The site on the DUF1651 domain-containing protein from Synechococcales posed a problem of mixed chemistry. Its strands and loops presented nonpolar side chains alongside arginines and exposed backbone, so a partner had to cover a greasy surface while accommodating charged and polar groups. The candidate was a helical minibinder of 71 residues. Every structure and every effect on binding described here was computed, and none was measured.

Target sequence: MATQWWVRPRFDGGCDYVRLRLDGSPAADPAGNVEWIEGSHLPPQMPLLKKRLWFSAELAQRRQLQLQASGFEPSQPVF

Starting binder: NPDILLKYKQLGREHQRAVDGYLRAIAYYARRVAASGGRDEWDVQQLQYLRELLAEKMDEYLAEERRRRAQ

The predicted pose of the binder on its target:
Amino acid sequence: MATQWWVRPRFDGGCDYVRLRLDGSPAADPAGNVEWIEGSHLPPQMPLLKKRLWFSAELAQRRQLQLQASGFEPSQPVF
Amino acid sequence: NPDILLKYKQLGREHQRAVDGYLRAIAYYARRVAASGGRDEWDVQQLQYLRELLAEKMDEYLAEERRRRAQ
Repeated sequence: MATQWWVRPRFDGGCDYVRLRLDGSPAADPAGNVEWIEGSHLPPQMPLLKKRLWFSAELAQRRQLQLQASGFEPSQPVF
Repeated sequence: NPDILLKYKQLGREHQRAVDGYLRAIAYYARRVAASGGRDEWDVQQLQYLRELLAEKMDEYLAEERRRRAQ
């Protein structure tokens, strides 16, 4: 239901983003129900997807701590 | 998908311009996928992602317009 965003600015004026959604899969994925998308966005180009994974809620929490350590910050949607 | 056209007609001008951006990018990747016969997995993944984003954005934009009008 809720979509959460993490963003890290890039020197070229774009950003790296992570978008995650607790109930992102229409069908239950055995790996978990958190859809985790990593990508980049350099306006005016459309966003790029680099990685899509499904995590348990617990694993998604741990991965978000790693994002913070890597310079990502919580954000409003960037697209 | 005929639902996309119907939803598009209900959008305000600014949201239609945003949707046009998605449609242009989808057309770009669709041509690349056709040219490679689907062999470039990067292009295939971008095309699929953009189509999903467009569907999400259409519903999001319609909801925003309803909220604005309810004020």

In the starting model, binder helix 2 rested Tyr22 and Ala25 against target Met46. From helix 3, Trp42 met target Leu48, Leu53 met target Phe79, and Tyr49 lay across the target's strands. Binder Glu52 and Glu56 paired with target arginines, while binder Gln46 and Lys57 hydrogen-bonded to the target backbone. Each mutant was compared with the template, meaning the best design up to that point.

## Mutant 1: G21A

G21A was predicted to boost binding and became the template. Like the glycine before it, the alanine only grazed target Met46, although binder Trp42 gained contact with target Lys50. Alanine favors helices more than glycine does, so the benefit may have come from steadying helix 2.

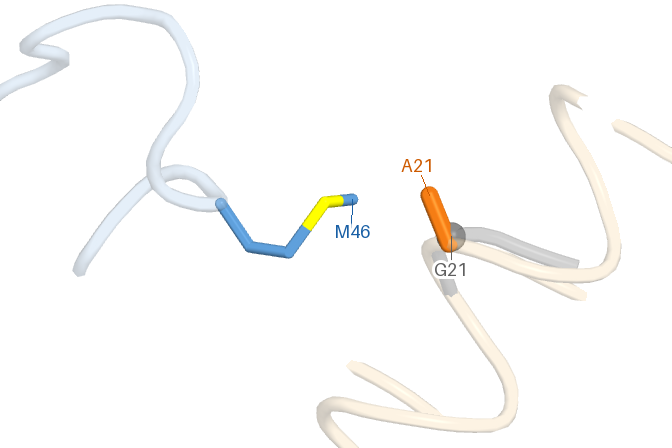
G21A beside target Met46, with the old side chain in gray, the new one in orange and target residues in blue. Only one of the repeated predictions is pictured each time, with dashes for its possible hydrogen bonds; only those that persist from model to model count as bonds in the text.

## Mutant 2: E52D

Predicted affinity decreased with E52D, which was dropped. The aspartate in helix 3 kept the salt bridge to target Arg52 and escaped the like charge of target Glu35, while binder Gln46 gained contact with target Leu49. These contacts did not explain the loss, but aspartate's weaker helix preference may have contributed.

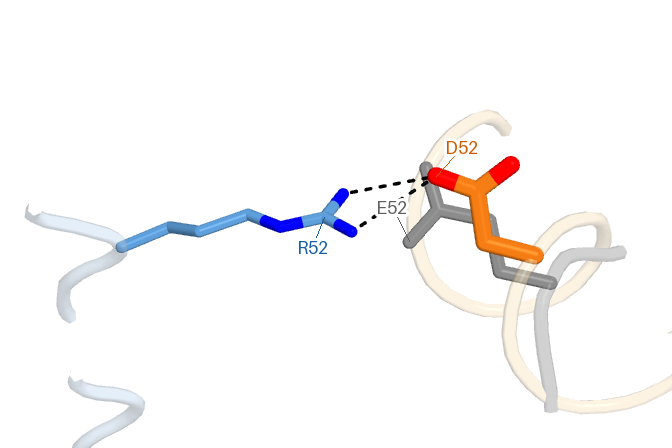
E52D shown with target Arg52.

## Mutant 3: Q48E

Q48E left predicted affinity about the same, and the template stood. The glutamine in helix 3 had only brushed target Arg52, and the glutamate made no lasting contact. A nearby opposite charge was evidently not enough to create a salt bridge.

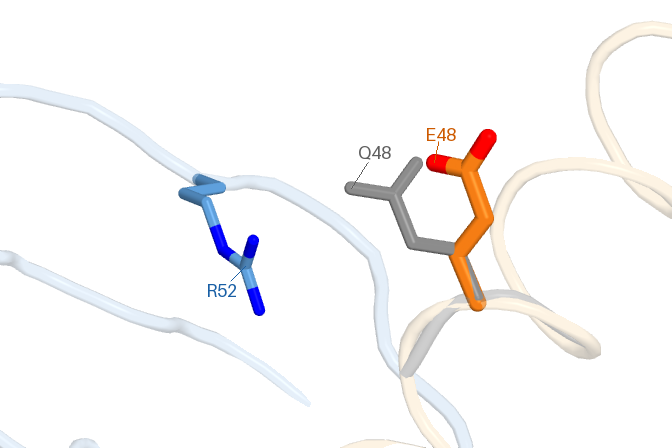
Q48E shown with target Arg52.

## Mutant 4: E56L

E56L was expected to reduce affinity greatly and was rejected. Glu56 in helix 3 had formed salt bridges with target Arg19 and Arg21, which leucine cannot do. The mutant could not be placed reliably on the target, plausibly because it had lost this electrostatic anchor.

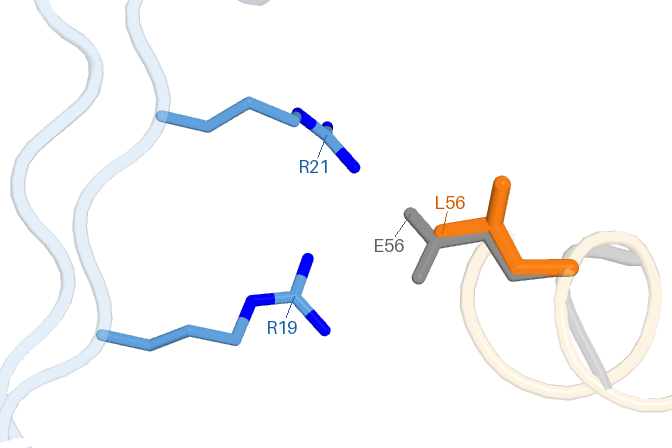
E56L laid onto the template's pose, with target Arg19 and Arg21.

## Mutant 5: A21Y, Y29M, Q48K, Y49V

The combination of A21Y, Y29M, Q48K and Y49V badly underperformed in silico and was discarded. Its binding mode was uncertain. Binder positions 21, 29 and 48 had been marginal, whereas Tyr49 had hydrogen-bonded to target Tyr17 and covered target Ile37, Leu48 and Leu49. Valine was probably too short to replace that ring, though no substitution was isolated.

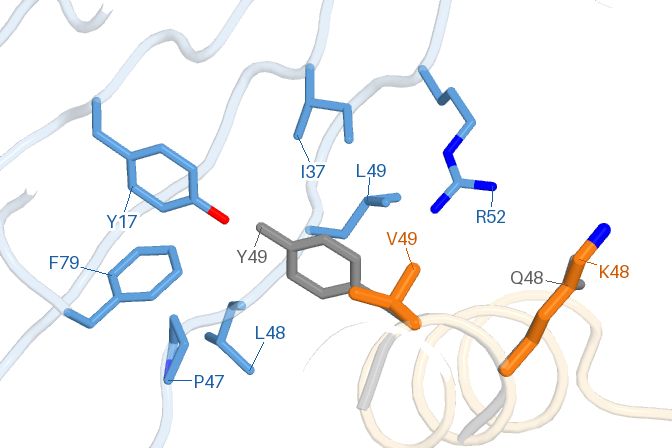
Y49V and Q48K laid onto the template's pose, with target residues including Tyr17, Ile37 and Arg52.

## Mutant 6: Q45F

The predicted effect of Q45F was strongly negative, so the glutamine stayed. Both side chains at this helix 3 position merely skimmed target Leu49, and the contacts offered no explanation for so large a loss.

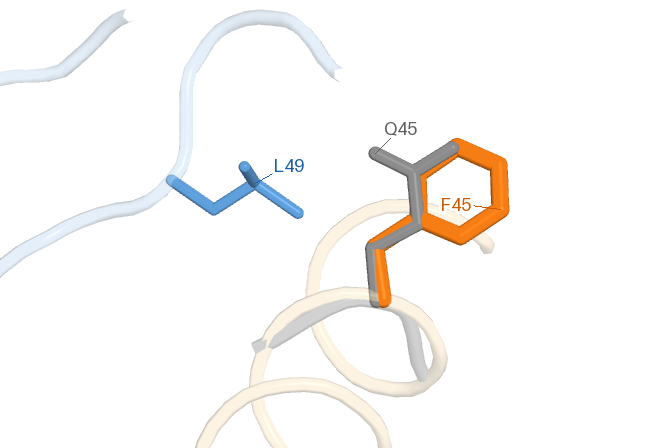
Q45F shown with target Leu49.

## Mutant 7: A25T, Y29L, E52D, L53Y

Together, A25T, Y29L, E52D and L53Y were predicted to diminish binding severely and were not kept. No dependable complex emerged. In the template, Ala25 had met target Met46, Tyr29 had grazed target Leu48, Glu52 had paired with target Arg52, and Leu53 had leaned on target Phe79. E52D alone had cost less, suggesting that the other substitutions added to the damage.

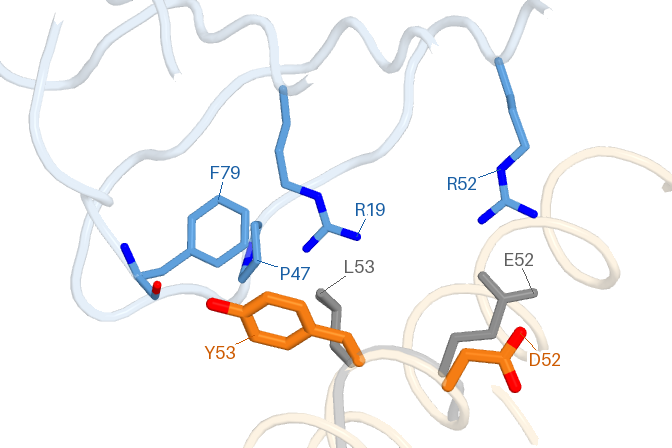
L53Y and E52D laid onto the template's pose, with target Arg19, Pro47, Arg52 and Phe79.

## Mutant 8: Y49F

Y49F was expected to enhance affinity and joined G21A in the template. Without its hydroxyl, the ring lost the hydrogen bond to target Tyr17. It kept target Ile37 and Leu49 as neighbors and exchanged Leu48 for Pro47 and Phe79, while binder Gln46 settled against target Leu49. A better nonpolar fit apparently outweighed the hydrogen bond, perhaps because a hydroxyl must shed water to enter such a patch.

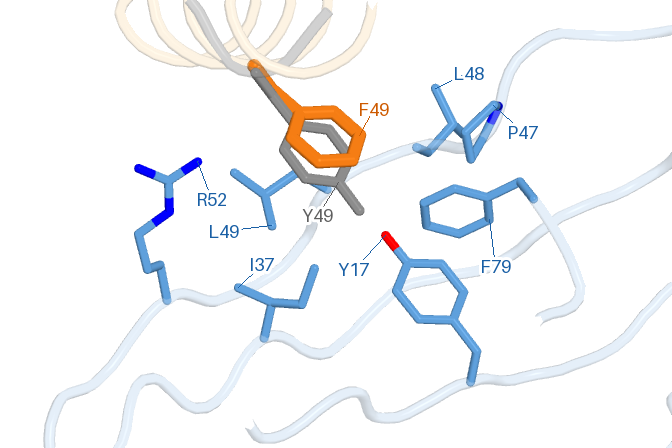
Y49F among target residues including Tyr17, Ile37, Pro47, Leu49 and Phe79.

## Mutant 9: E56R

With E56R, predicted affinity decreased sharply, and the template was retained. The substitution put a positive charge where glutamate had paired with target Arg19 and Arg21. Repulsion was a likely cause, although the modelled complex was too uncertain to show it.

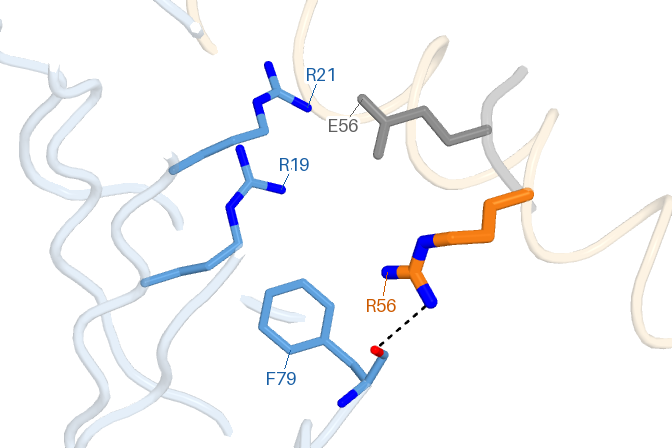
E56R shown with target Arg19, Arg21 and Phe79.

## Mutant 10: R17K, A35R, Q48R, F49Y

The mutant carrying R17K, A35R, Q48R and F49Y underperformed in silico and was set aside. Binder positions 17 and 35 stayed out of steady contact, and Arg48 only brushed target Arg52. Binder Tyr49 recovered its contacts with target Tyr17 and Leu48 but lost Pro47 and Phe79, and binder Glu52 again lay near target Glu35. The result fitted a preference for phenylalanine without isolating it.

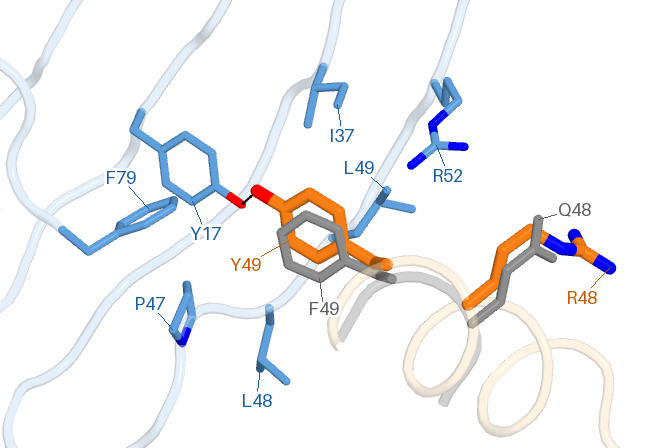
F49Y and Q48R with target residues including Tyr17, Pro47, Arg52 and Phe79.

## Mutant 11: F49G, L50F, E52A, K57M

F49G, L50F, E52A and K57M had a strongly negative predicted effect and were abandoned. They removed the binder's central ring, the charge paired with target Arg52 and the side chain bonded to the backbone of target Phe79, and they enlarged a residue touching target Met46. No reliable arrangement was found, and the blame could not be divided.

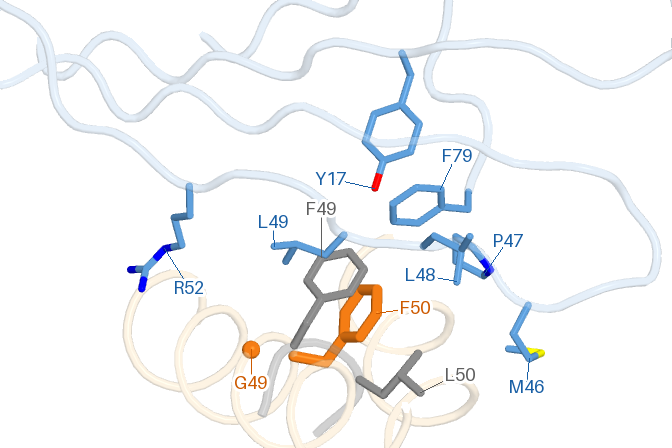
F49G and L50F with target residues including Met46, Pro47, Leu49 and Phe79.

## Mutant 12: N1S, Y8K, Y22F, W42F

Predicted affinity increased with N1S, Y8K, Y22F and W42F, and all four entered the template. Binder positions 1 and 8 made no steady target contact, and Phe22 met target Met46 as tyrosine had. Binder Trp42 had covered target Leu48, Leu49 and Lys50, whereas Phe42 only skimmed the leucines. Binder Gln46 shifted its packing from target Leu49 to Leu48 and gained a hydrogen bond to the backbone of target Pro47. The smaller ring may have allowed this adjustment, but the credit belonged to the set.

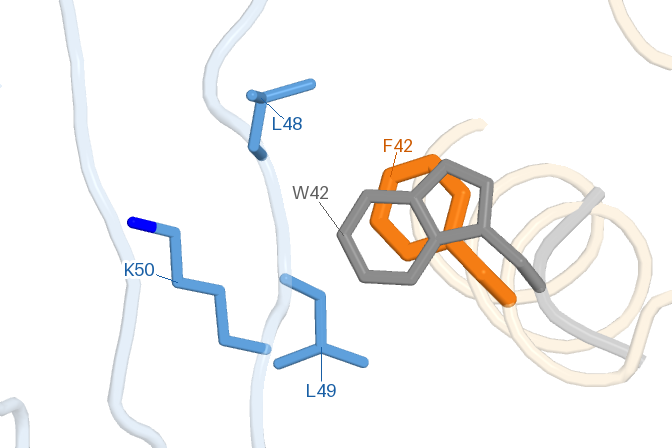
W42F shown with target Leu48, Leu49 and Lys50.

## Mutant 13: L53A

L53A was predicted to diminish binding greatly and was rejected. The leucine had nestled against target Pro47 and Phe79, and alanine reached neither. Binder Gln46 also lost its bond to target Pro47, and binder Leu50 left target Met46. New packing by binder Phe42, Gln46 and Lys57 apparently could not make up for the missing bulk.

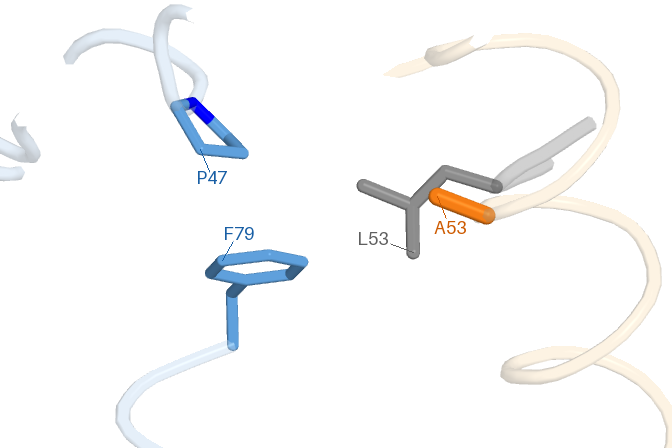
L53A shown with target Pro47 and Phe79.

## Mutant 14: F22V, F42I, Q46W, F49E

Combining F22V, F42I, Q46W and F49E was expected to reduce affinity drastically, and the template stood. The mutant had no well-defined placement. Plausible causes included losing the glutamine's bonds to the backbone of target Pro47 and Leu49 and bringing a charge to the nonpolar patch around target Ile37, but neither change was tested alone.

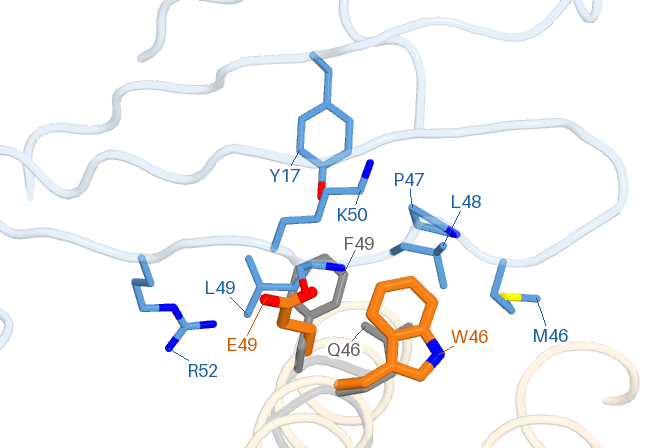
Q46W and F49E laid onto the template's pose, with target residues including Pro47, Leu48 and Leu49.

## Mutant 15: F22W, A25M, E52R, E56K

Predicted affinity decreased steeply with F22W, A25M, E52R and E56K, which were discarded. The side chains facing target Met46 grew, and those paired with target Arg52 and Arg21 reversed charge. Crowding or repulsion could have been responsible, but there was no trustworthy complex to inspect.

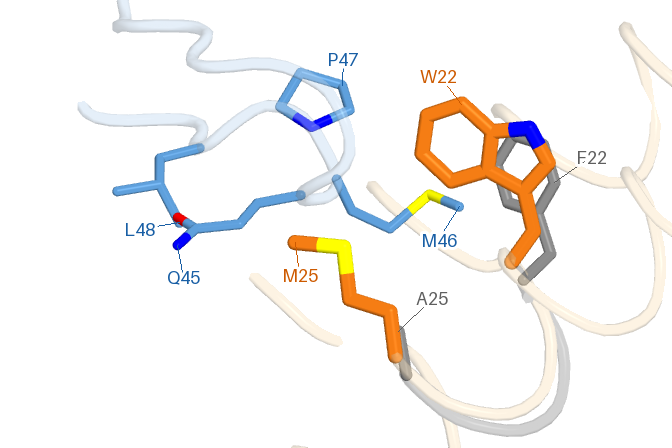
A25M and F22W laid onto the template's pose, with target Gln45, Met46, Pro47 and Leu48.

## Mutant 16: K57I

K57I underperformed in silico by a wide margin and was not adopted. The lysine in helix 3 had hydrogen-bonded to the backbone of target Phe79, whereas isoleucine made no persistent contact. Binder Leu53 also parted from target Pro47, suggesting that the long hydrogen-bond donor had helped to seat the helix.

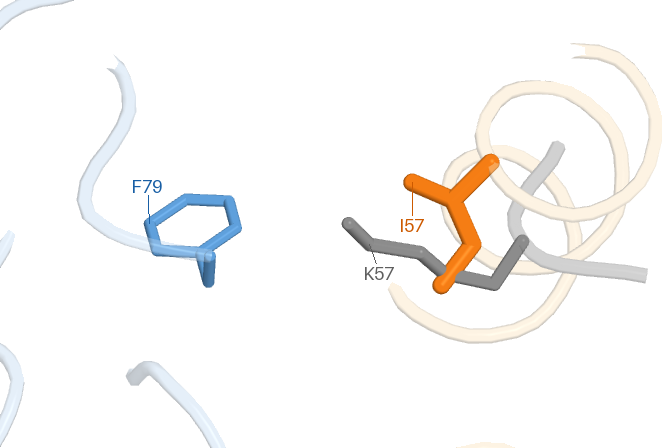
K57I shown with target Phe79.

## Mutant 17: A25D

The predicted effect of A25D was roughly neutral, and the template kept its alanine. Aspartate touched target Met46 just as alanine had. Its charge may have been tolerated because the carboxylate could remain exposed to water.

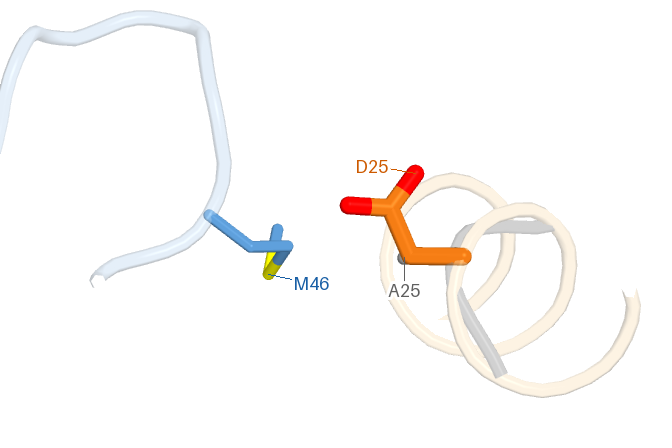
A25D shown with target Met46.

## Mutant 18: F22Y, F42Y, Q46K, E56A

F22Y, F42Y, Q46K and E56A were together predicted to diminish binding severely and were dropped. Besides adding hydroxyls to two binder rings, they removed the amide bonded to the backbone of target Pro47 and Leu49 and the acid paired with target Arg21. Those polar losses were the likelier causes, although the binding mode was unresolved and the effects were inseparable.

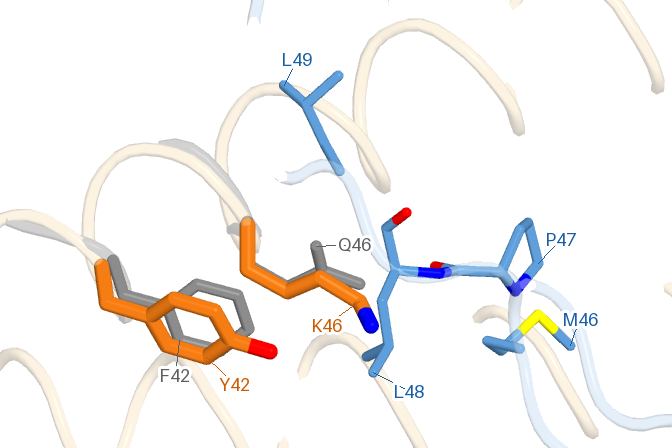
Q46K and F42Y laid onto the template's pose, with target Met46, Pro47, Leu48 and Leu49.

## Mutant 19: E56R

E56R, repeated on the newer template, was expected to reduce affinity and was not kept. The salt bridge to target Arg21 gave way to a like-charge approach to target Arg19, and binder Lys57 lost its bond to target Phe79. The penalty was milder than before but again consistent with repulsion.

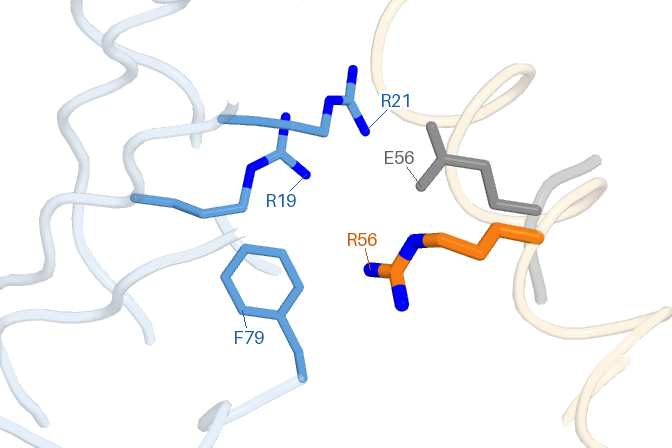
E56R shown with target Arg19, Arg21 and Phe79.

## What the predictions favored

The best design was mutant 12, which carried N1S, Y8K, G21A, Y22F, W42F and Y49F. It far outperformed the starting binder in silico, and its interface was modelled with confidence.

Final binder: SPDILLKKKQLGREHQRAVDAFLRAIAYYARRVAASGGRDEFDVQQLQFLRELLAEKMDEYLAEERRRRAQ

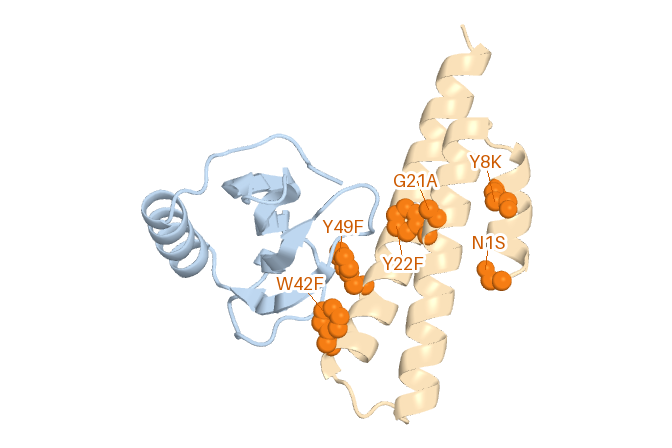
The final complex, with the target in pale blue, the binder in pale orange and side chains that differ from the start as orange spheres.

The predictions favored a nonpolar center on binder helix 3, with phenylalanine at position 49 against target Ile37, Pro47, Leu49 and Phe79, and the bulk of leucine at 53 against target Pro47 and Phe79. Binder Phe22, Ala25 and Leu50 gathered around target Met46, although position 25 also tolerated aspartate. At the margin, alanine was preferred to glycine at binder position 21.

Around that center, the favored binder offered polar partners. Glutamates at 52 and 56 paired with target Arg52 and Arg21, and lysine at 57 reached the backbone of target Phe79. Glutamine at 46 bonded to the backbone of target Pro47 and Leu49, though it was never varied alone.

The changes to avoid in the binder, by these predictions, were a nonpolar or positive residue at 56, a shorter acid at 52, truncation at 53, loss of the hydrogen-bond donor at 57, a ring hydroxyl at 49 and, for unexplained reasons, phenylalanine at 45.